Reshaping an antibody against a bacterial nucleotidyltransferase domain

The target was a nucleotidyltransferase domain-containing protein from Bacteroidota, possibly a single domain of a longer chain. Its site combined helix and strand surfaces, with charged and polar side chains set among hydrophobic ones. The binder was an antibody Fv, a pair of heavy and light variable domains.

Target sequence: MKETDLDAIAVVLKDETAVRQALIFGSRAKGNYRPGSDVDIVLKGENITSQITAHISFLLNDEGLLPYKFDVLNYYTIDNKDLIDHINRVGKIIYSV

Starting antibody: VH: EVQLQQSGAELVRAGSSVKMSCKASGYDFTLYNINWVKQRPGQGLEWIGYILPYNGDAKYNEKFKGKTTLTVDKSSSTAYMQLRSLTSEDSAVYFCARAGENTGMNAFQYWGQGTTLTVSS VL: DIQMTQTTSSLSASLGDRVTISCRASQDIEGYLNWYQQKPDGTVKLLIYYADDLASGVPSRFSGSGSGTDYSLTISNLEQEDIATYFCQQNGYSTLTFGGGTKLEIK

A model of the two together, with the target as the first chain:
């Protein structure tokens, strides 16, 4: 993912002050994303609500500024322990306040 | 700047327990796991586990379950490790460690100075 | 658990040399391999993460390479401050594991 893509993501995340950190994970955490690729992003912070994740998802996916499809997750509501372990193992921090 | 300041050296008798600390500063304590690593003299490094300070959830290397309890105090930004039923095998330096901002969650950019534990018979 | 093997436990080299330290995983770890430096005073520093990414503040004479089960740390233009023990560590599986270490001395 290009540095300009990360800057654009950071601008979106700053709209939600509850979001203090965001990570990408999976096989795409190191590589360059291509247009149309899914991007798995997980949010950390304080009081991350479903309204917050929906708002960020809308801004990232529906504003057309970035050529990716974003899957936006709240870290603290993930029930799947294997997914949490995966995120903790391989997640790359792309935004931090 | 990010710092992890560990408690001082411990000399304890076999069969007892010890609790050591790792005080974090310079960042939001709730956002990063605190990992613990054991190093015996002449041995490699062993990962003990981590704790997520946000909710106190801990994950342990199976080898250290039953030996180790990880806890946090969010108000003081301090992580704790308790070792029970101490034997000479527990004599080691114990480190706390945290991921870097760009390294992924389990590559450790920041390390405490280590706490030396000596278990006497 | 994934066993990490550093077959060379001790290595001597001259200032200015190029040194390669090897690390082998018992299973494919998909590049989830990190390198640490531990100085004689016991302080630990991350050098390389995800096989070949240089950690912040680490001189460019350090580099990582490898894939699958076989990984290497290379130190070019060896300097006195590089006297240390070097550990690999995998983070491709739930239980994190370290290699046994390679102690580097300057002769």
């Amino acid at each position: 993912m290009k540095e300009t893509d990360l800057d654009a993501i950071a601008v979106v995340l700053k709209d939600e002050t509850a979001v203090r950190q965001a990570l990408i994970f999976g096989s795409r955490a190191k590589g360059n994303y291509r247009p149309g690729s899914d991007v798995d992003i997980v949010l950390k912070g304080e009081n991350i609500t479903s309204q917050i994740t929906a708002h960020i998802s809308f801004l990232l996916n529906d504003e057309g500024l970035l050529p990716y499809k974003f899957d936006v997750l709240n870290y603290y509501t993930i029930d799947n322990k294997d997914l949490i372990d995966h995120i903790n193992r391989v997640g790359k921090i792309i935004y931090s306040v | 700047e990010v710092q992890l300041q560990q408690s001082g050296a411990e000399l304890v008798r076999a069969g007892s327990s010890v609790k050591m600390s790792c005080k974090a500063s310079g960042y939001d304590f709730t956002l990063y796991n605190i990992n613990w690593v054991k190093q015996r003299p002449g041995q490699g490094l062993e990962w003990i586990g981590y704790i997520l300070p946000y909710n106190g959830d801990a994950k342990y290397n199976e080898k250290f379950k039953g030996k180790t309890t990880l806890t946090v105090d969010k108000s003081s930004s301090t992580a704790y490790m308790q070792l029970r039923s101490l034997t000479s095998e527990d004599s080691a330096v114990y480190f706390c460690a945290r991921a870097g901002e760009n390294t992924g969650m389990n590559a450790f950019q920041y390390w405490g100075q280590g706490t030396t534990l000596t278990v006497s018979s | 658990d994934i066993q990490m093997t550093q077959t060379t436990s001790s290595l001597s080299a001259s200032l200015g040399d190029r040194v390669t330290i090897s690390c082998r995983a018992s299973q494919d770890i998909e590049g989830y391999l990190n390198w640490y430096q531990q100085k004689p005073d016991g302080t630990v520093k991350l050098l390389i993460y995800y096989a070949d990414d240089l950690a912040s503040g680490v001189p460019s004479r350090f580099s990582g390479s490898g894939s699958g089960t076989d990984y290497s740390l290379t130190i070019s233009n060896l300097e006195q401050e590089d006297i240390a023990t070097y550990f690999c560590q995998q983070n491709g599986y739930s239980t994190l594991t370290f290699g046994g270490g390679t102690k580097l001395e300057i002769k």

All structures and binding effects here came from computation, not experiment. Residues are numbered sequentially along each chain rather than by an antibody scheme, and the antibody's are labelled heavy or light.

In the starting model, heavy CDR-H1 lay against target Arg20, Gln21, Lys44 and Ile93. CDR-H2 reached target Tyr75, Tyr76, Asp85 and Asn88, while CDR-H3 and the light chain met the stretch from Asn88 to Gly91. Each round made substitutions in the template, meaning the best design up to that point.

Round 1 changed light serine 94 to glutamate, in CDR-L3, and predicted affinity fell sharply. The serine had only grazed target Asp85 and Arg89. The variant could not be placed reliably on the target, so any explanation is an inference, but repulsion from Asp85 may have outweighed attraction to Arg89.

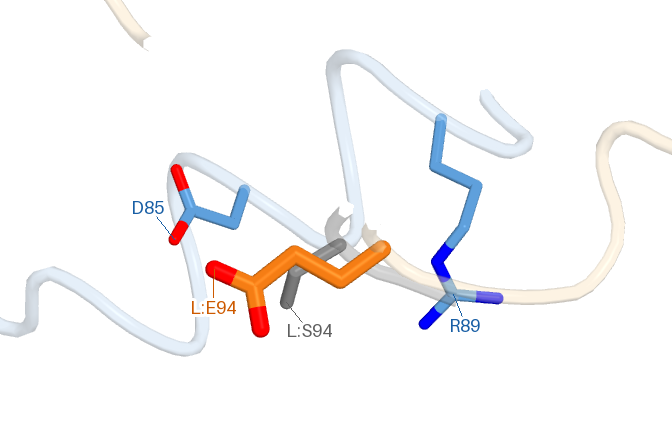
Light serine 94 to glutamate beside target Asp85 and Arg89, with the old side chain gray, the new one orange and the target's residues blue. The close-ups each come from a single predicted structure, whose polar contacts are dashed; the text counts only contacts that most of the models share.

Round 2 paired heavy tyrosine 54 to lysine with light aspartate 53 to leucine, and was predicted to destabilize the complex severely. Heavy Tyr54, in CDR-H2, had rested against target Tyr76, whereas light Asp53, in CDR-L2, had no lasting contact. No dependable binding geometry emerged. Losing the aromatic pairing was a plausible cause, though the two substitutions could not be separated.

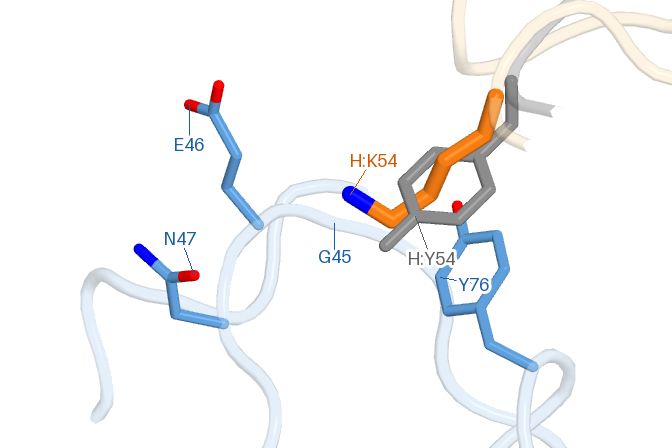
Heavy tyrosine 54 to lysine, with target Gly45, Glu46, Asn47 and Tyr76.

Round 3 combined heavy tyrosine 54 to leucine with light glycine 92 to glutamine. By the model, this antibody was less likely to bind. One substitution removed the ring that met target Tyr76, and the other added bulk where the CDR-L3 backbone hydrogen-bonded to target Arg89. Either could have hurt, and the antibody's position was again uncertain.

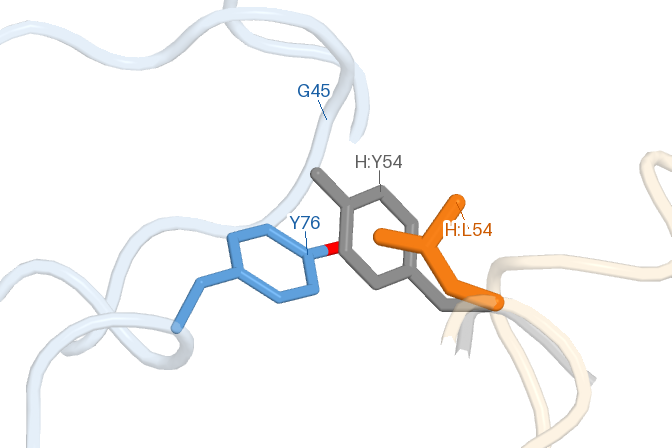
Heavy tyrosine 54 to leucine, with target Gly45 and Tyr76.

In round 4, light aspartate 52 to glutamate was predicted to be tolerated, with little change either way. Neither acid kept up a contact with the target from this CDR-L2 position. The starting design remained the template.

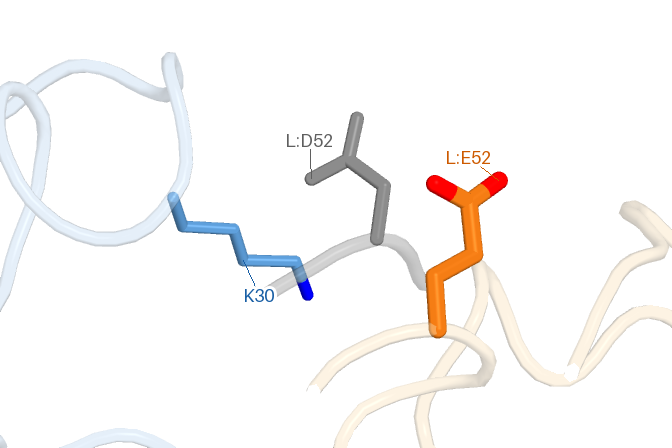
Light aspartate 52 to glutamate, with target Lys30.

Round 5 took heavy tyrosine 54 to tryptophan and heavy methionine 105 to aspartate, a combination predicted to be highly damaging. Heavy Met105, in CDR-H3, had nestled against target Leu23 and Asn88, with its backbone bonded to that of Gly91. The model found no convincing placement for the variant. A charge beside Leu23 may have been costly, as may a larger ring beside Tyr76.

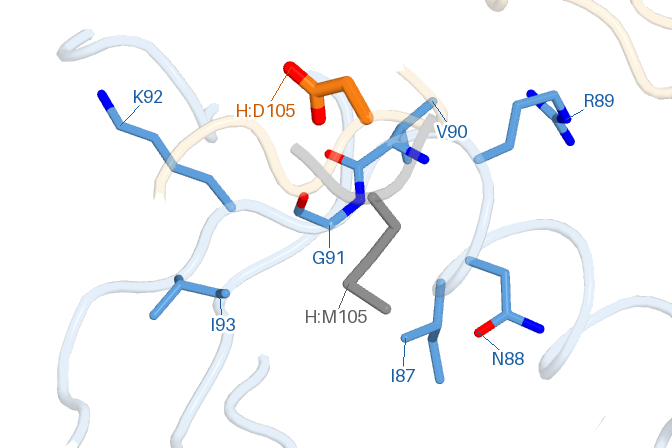
Heavy methionine 105 to aspartate, with the target segment from Ile87 to Ile93.

With light asparagine 91 to serine in round 6, predicted affinity rose. The CDR-L3 asparagine had brushed target Arg89 and Val90, and the serine brushed only Arg89. Neighboring light Gly92 also lost its backbone hydrogen bond to Arg89, so the contacts did not explain the gain. This design became the template.

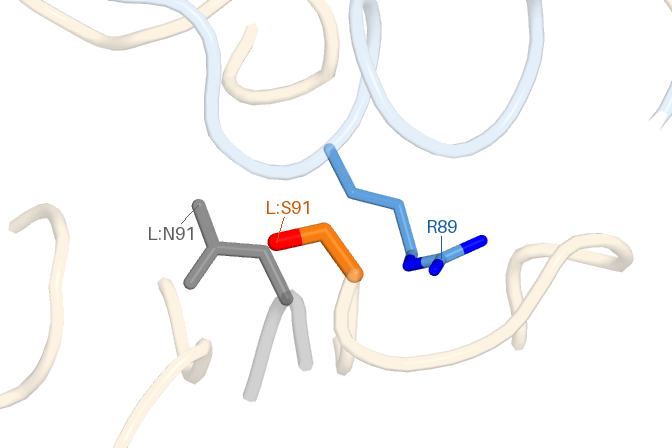
Light asparagine 91 to serine, with target Arg89.

Round 7 brought together heavy asparagine 33 to aspartate, heavy lysine 59 to arginine and light tyrosine 93 to serine. Predicted affinity held about level. The arginine kept the lysine's salt bridge to target Asp85, and the other two positions stayed at the fringe of the site. New packing of heavy Met105 on target Ile93 and light Ser94 on Asp85 brought no net benefit, and the template was unchanged.

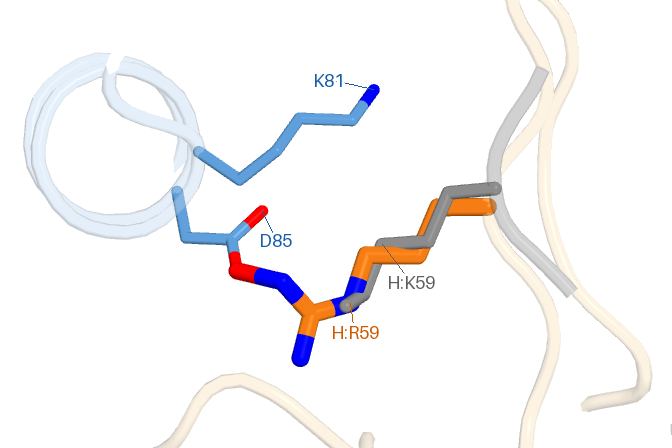
Heavy lysine 59 to arginine, with target Lys81 and Asp85.

Round 8 changed heavy tyrosine 54 to phenylalanine, which was predicted to destabilize the complex greatly. The tyrosine had packed against target Tyr76, and without its hydroxyl the antibody could no longer be confidently positioned. An aromatic ring alone was apparently not enough, although that packing contact did not reveal why the hydroxyl should matter.

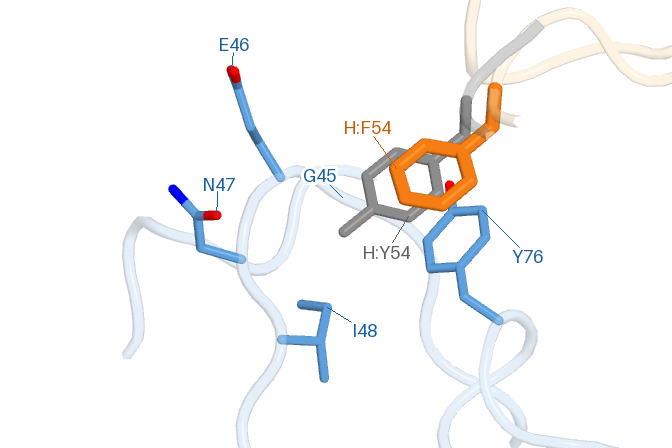
Heavy tyrosine 54 to phenylalanine, with target Gly45 through Ile48 and Tyr76.

Heavy tyrosine 54 to isoleucine, in round 9, left the antibody far less likely to bind, by the model. A branched aliphatic group replaced the ring facing target Tyr76, and no reliable arrangement resulted. Together with the phenylalanine, this suggested a need for tyrosine's particular shape and polar tip rather than hydrophobicity in general.

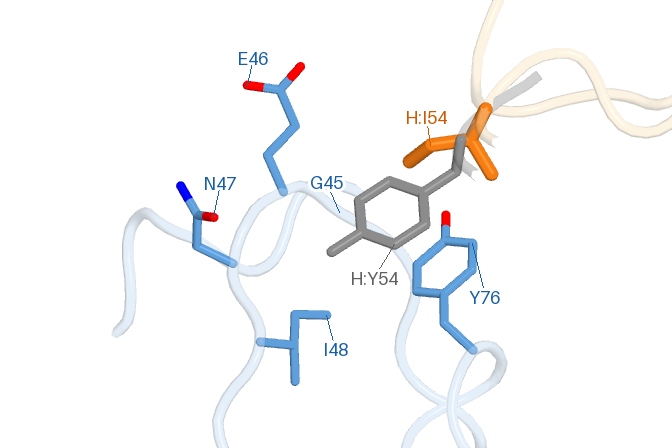
Heavy tyrosine 54 to isoleucine, with target Gly45 through Ile48 and Tyr76.

Round 10 changed heavy aspartate 28 to glutamate and heavy asparagine 102 to aspartate, and the pair was predicted to stabilize the complex. In CDR-H1, the glutamate preserved the salt bridge to target Arg20 and also packed against it, perhaps thanks to its extra methylene. Heavy position 102, in CDR-H3, had no persistent contact before or after, but its added charge could still have contributed. Both entered the template.

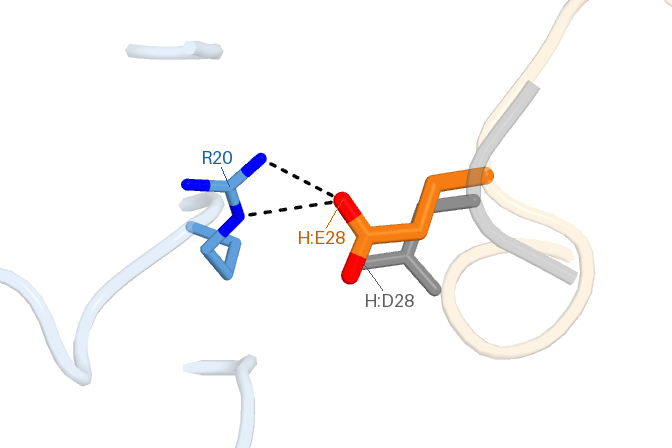
Heavy aspartate 28 to glutamate, with target Arg20.

Round 11 introduced heavy glutamate 101 to aspartate, heavy methionine 105 to glutamine and light glycine 92 to alanine. The set was predicted to be advantageous. The shorter acid packed on target Ile93, which the glutamate had only skimmed. The glutamine gave up methionine's packing on target Leu23 but stayed against Asn88 and formed a backbone-to-backbone hydrogen bond with it. With alanine, light position 92 regained its backbone bond to target Arg89. None could be credited alone, and all were carried forward.

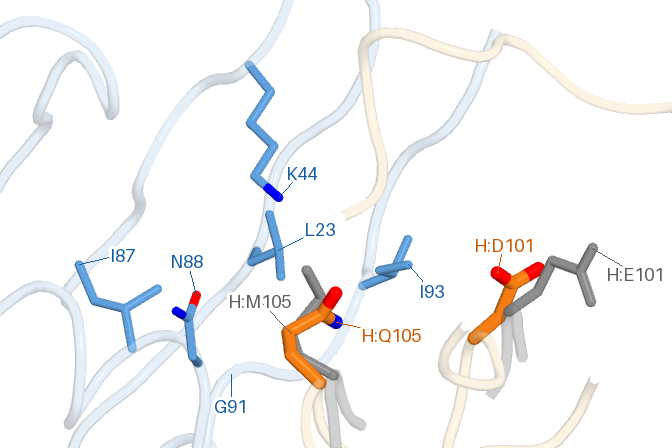
Heavy methionine 105 to glutamine and glutamate 101 to aspartate, with target Leu23, Lys44, Ile87, Asn88, Gly91 and Ile93.

Round 12 changed heavy asparagine 106 to glycine, and predicted affinity rose. In this template the asparagine made only glancing contact with target Asn88 and Arg89, while the glycine bonded backbone to backbone with Arg89. Removing the side chain probably let CDR-H3 settle differently. Heavy Asn33 gained a hydrogen bond to target Asn88, and heavy Tyr50 gained one to Asp85 along with packing on Asn88. In exchange, heavy Leu52 left target Tyr75 and Tyr76, and heavy Gln105 lost its backbone bond to Asn88. The glycine joined the template.

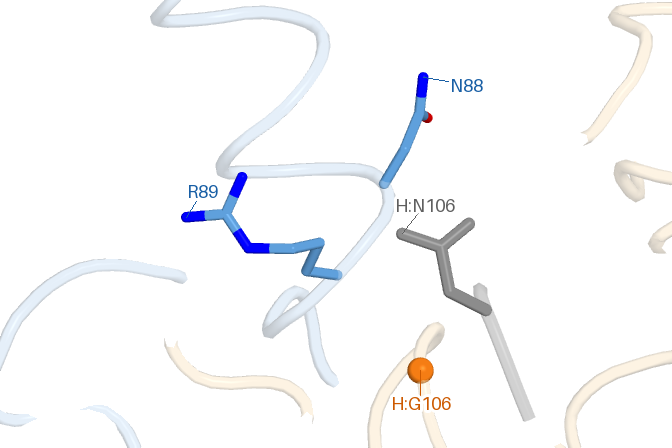
Heavy asparagine 106 to glycine, with target Asn88 and Arg89.

Round 13 coupled heavy tyrosine 32 to threonine with heavy lysine 59 to arginine, and was predicted to be damaging. The tyrosine had hydrogen-bonded to target Gln21 and packed on Ile93, but the short threonine hardly reached Gln21. The arginine still touched target Asp85, now without a salt bridge. Also lost were the heavy Glu28 bridge to Arg20, heavy Asp101 packing on Ile93 and a heavy Gln105 bond to Gly91. Arginine's showing in round 7 made the threonine the likelier cause, though neither was tested alone.

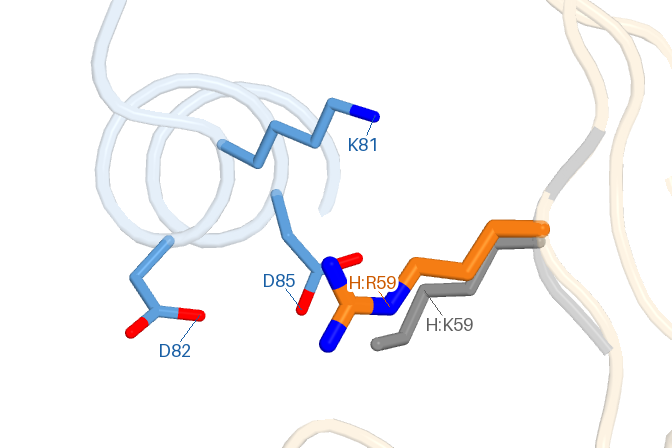
Heavy lysine 59 to arginine, with target Lys81, Asp82 and Asp85.

In round 14, heavy tyrosine 50 to histidine left predicted affinity essentially unchanged. The smaller CDR-H2 ring kept the packing on target Asn88 but dropped the hydrogen bonds to Asp85 and Asn88, suggesting those were dispensable. Heavy Leu52 took over from heavy Tyr54 against target Tyr75. The template kept its tyrosine.

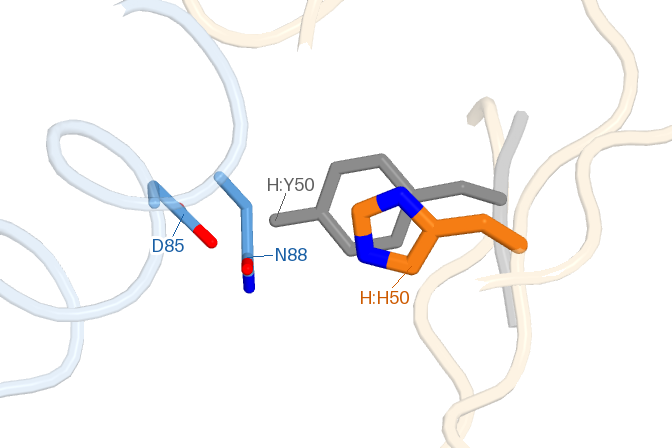
Heavy tyrosine 50 to histidine, with target Asp85 and Asn88.

Round 15 changed light leucine 96 to tyrosine, in CDR-L3, and was predicted to destabilize the complex strongly. Like the leucine, the tyrosine packed on target Arg89, and it added a hydrogen bond to the Asn88 backbone. However, light Ser91 lost the backbone bond it had by then formed with Arg89. The bulkier ring may have crowded that arginine.

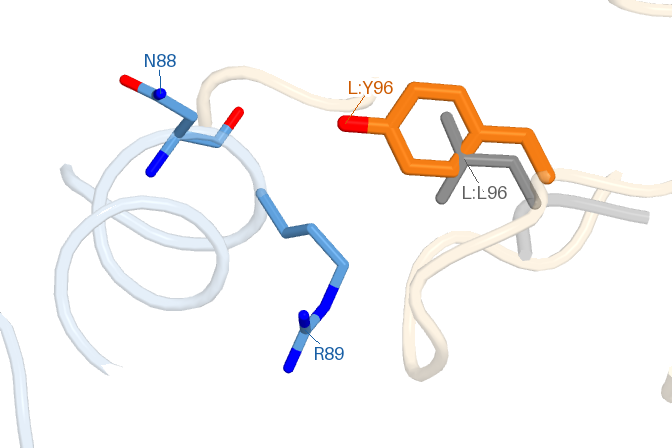
Light leucine 96 to tyrosine, with target Asn88 and Arg89.

The best design overall came from round 12, with a confidently modelled interface and far higher predicted affinity than the start. It carried heavy Glu28, Asp101, Asp102, Gln105 and Gly106, plus light Ser91 and Ala92.

Final antibody: VH: EVQLQQSGAELVRAGSSVKMSCKASGYEFTLYNINWVKQRPGQGLEWIGYILPYNGDAKYNEKFKGKTTLTVDKSSSTAYMQLRSLTSEDSAVYFCARAGDDTGQGAFQYWGQGTTLTVSS VL: DIQMTQTTSSLSASLGDRVTISCRASQDIEGYLNWYQQKPDGTVKLLIYYADDLASGVPSRFSGSGSGTDYSLTISNLEQEDIATYFCQQSAYSTLTFGGGTKLEIK

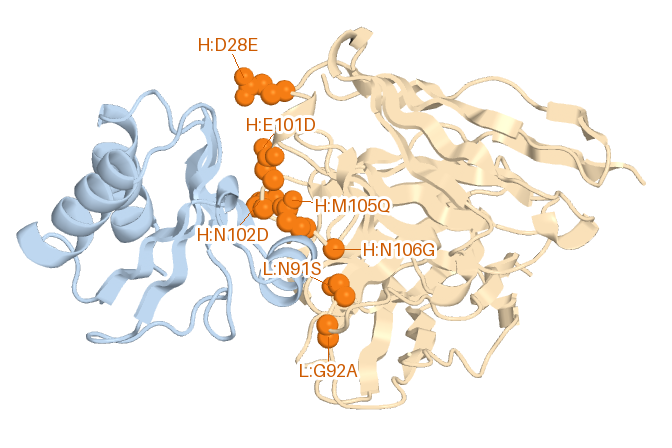
The whole final complex, with the target pale blue, the antibody pale orange and side chains that differ from the start as orange spheres.

For this target, the predictions favored a close fit around Asn88 and Arg89. Small residues at heavy 106 and light 91 and 92 supplied backbone hydrogen bonds to Arg89, with leucine at light 96 alongside. A neutral glutamine at heavy 105 lay against target Leu23 and bonded to Gly91. Around this core, the models favored tyrosine at heavy 54 for target Tyr75 and Tyr76, tyrosine at heavy 32 for Gln21 and Ile93, and a short acid at heavy 101, also against Ile93. Complementary charges completed the interface, with glutamate at heavy 28 facing target Arg20 and lysine at heavy 59 facing Asp85. Heavy 50 accepted either tyrosine or histidine.

The clearest things to avoid, by these predictions, were replacing heavy Tyr54, putting glutamate at light 94 and enlarging light 96 to tyrosine. Threonine at heavy 32, aspartate at heavy 105 and glutamine at light 92 were also suspect, though each was seen only in combination.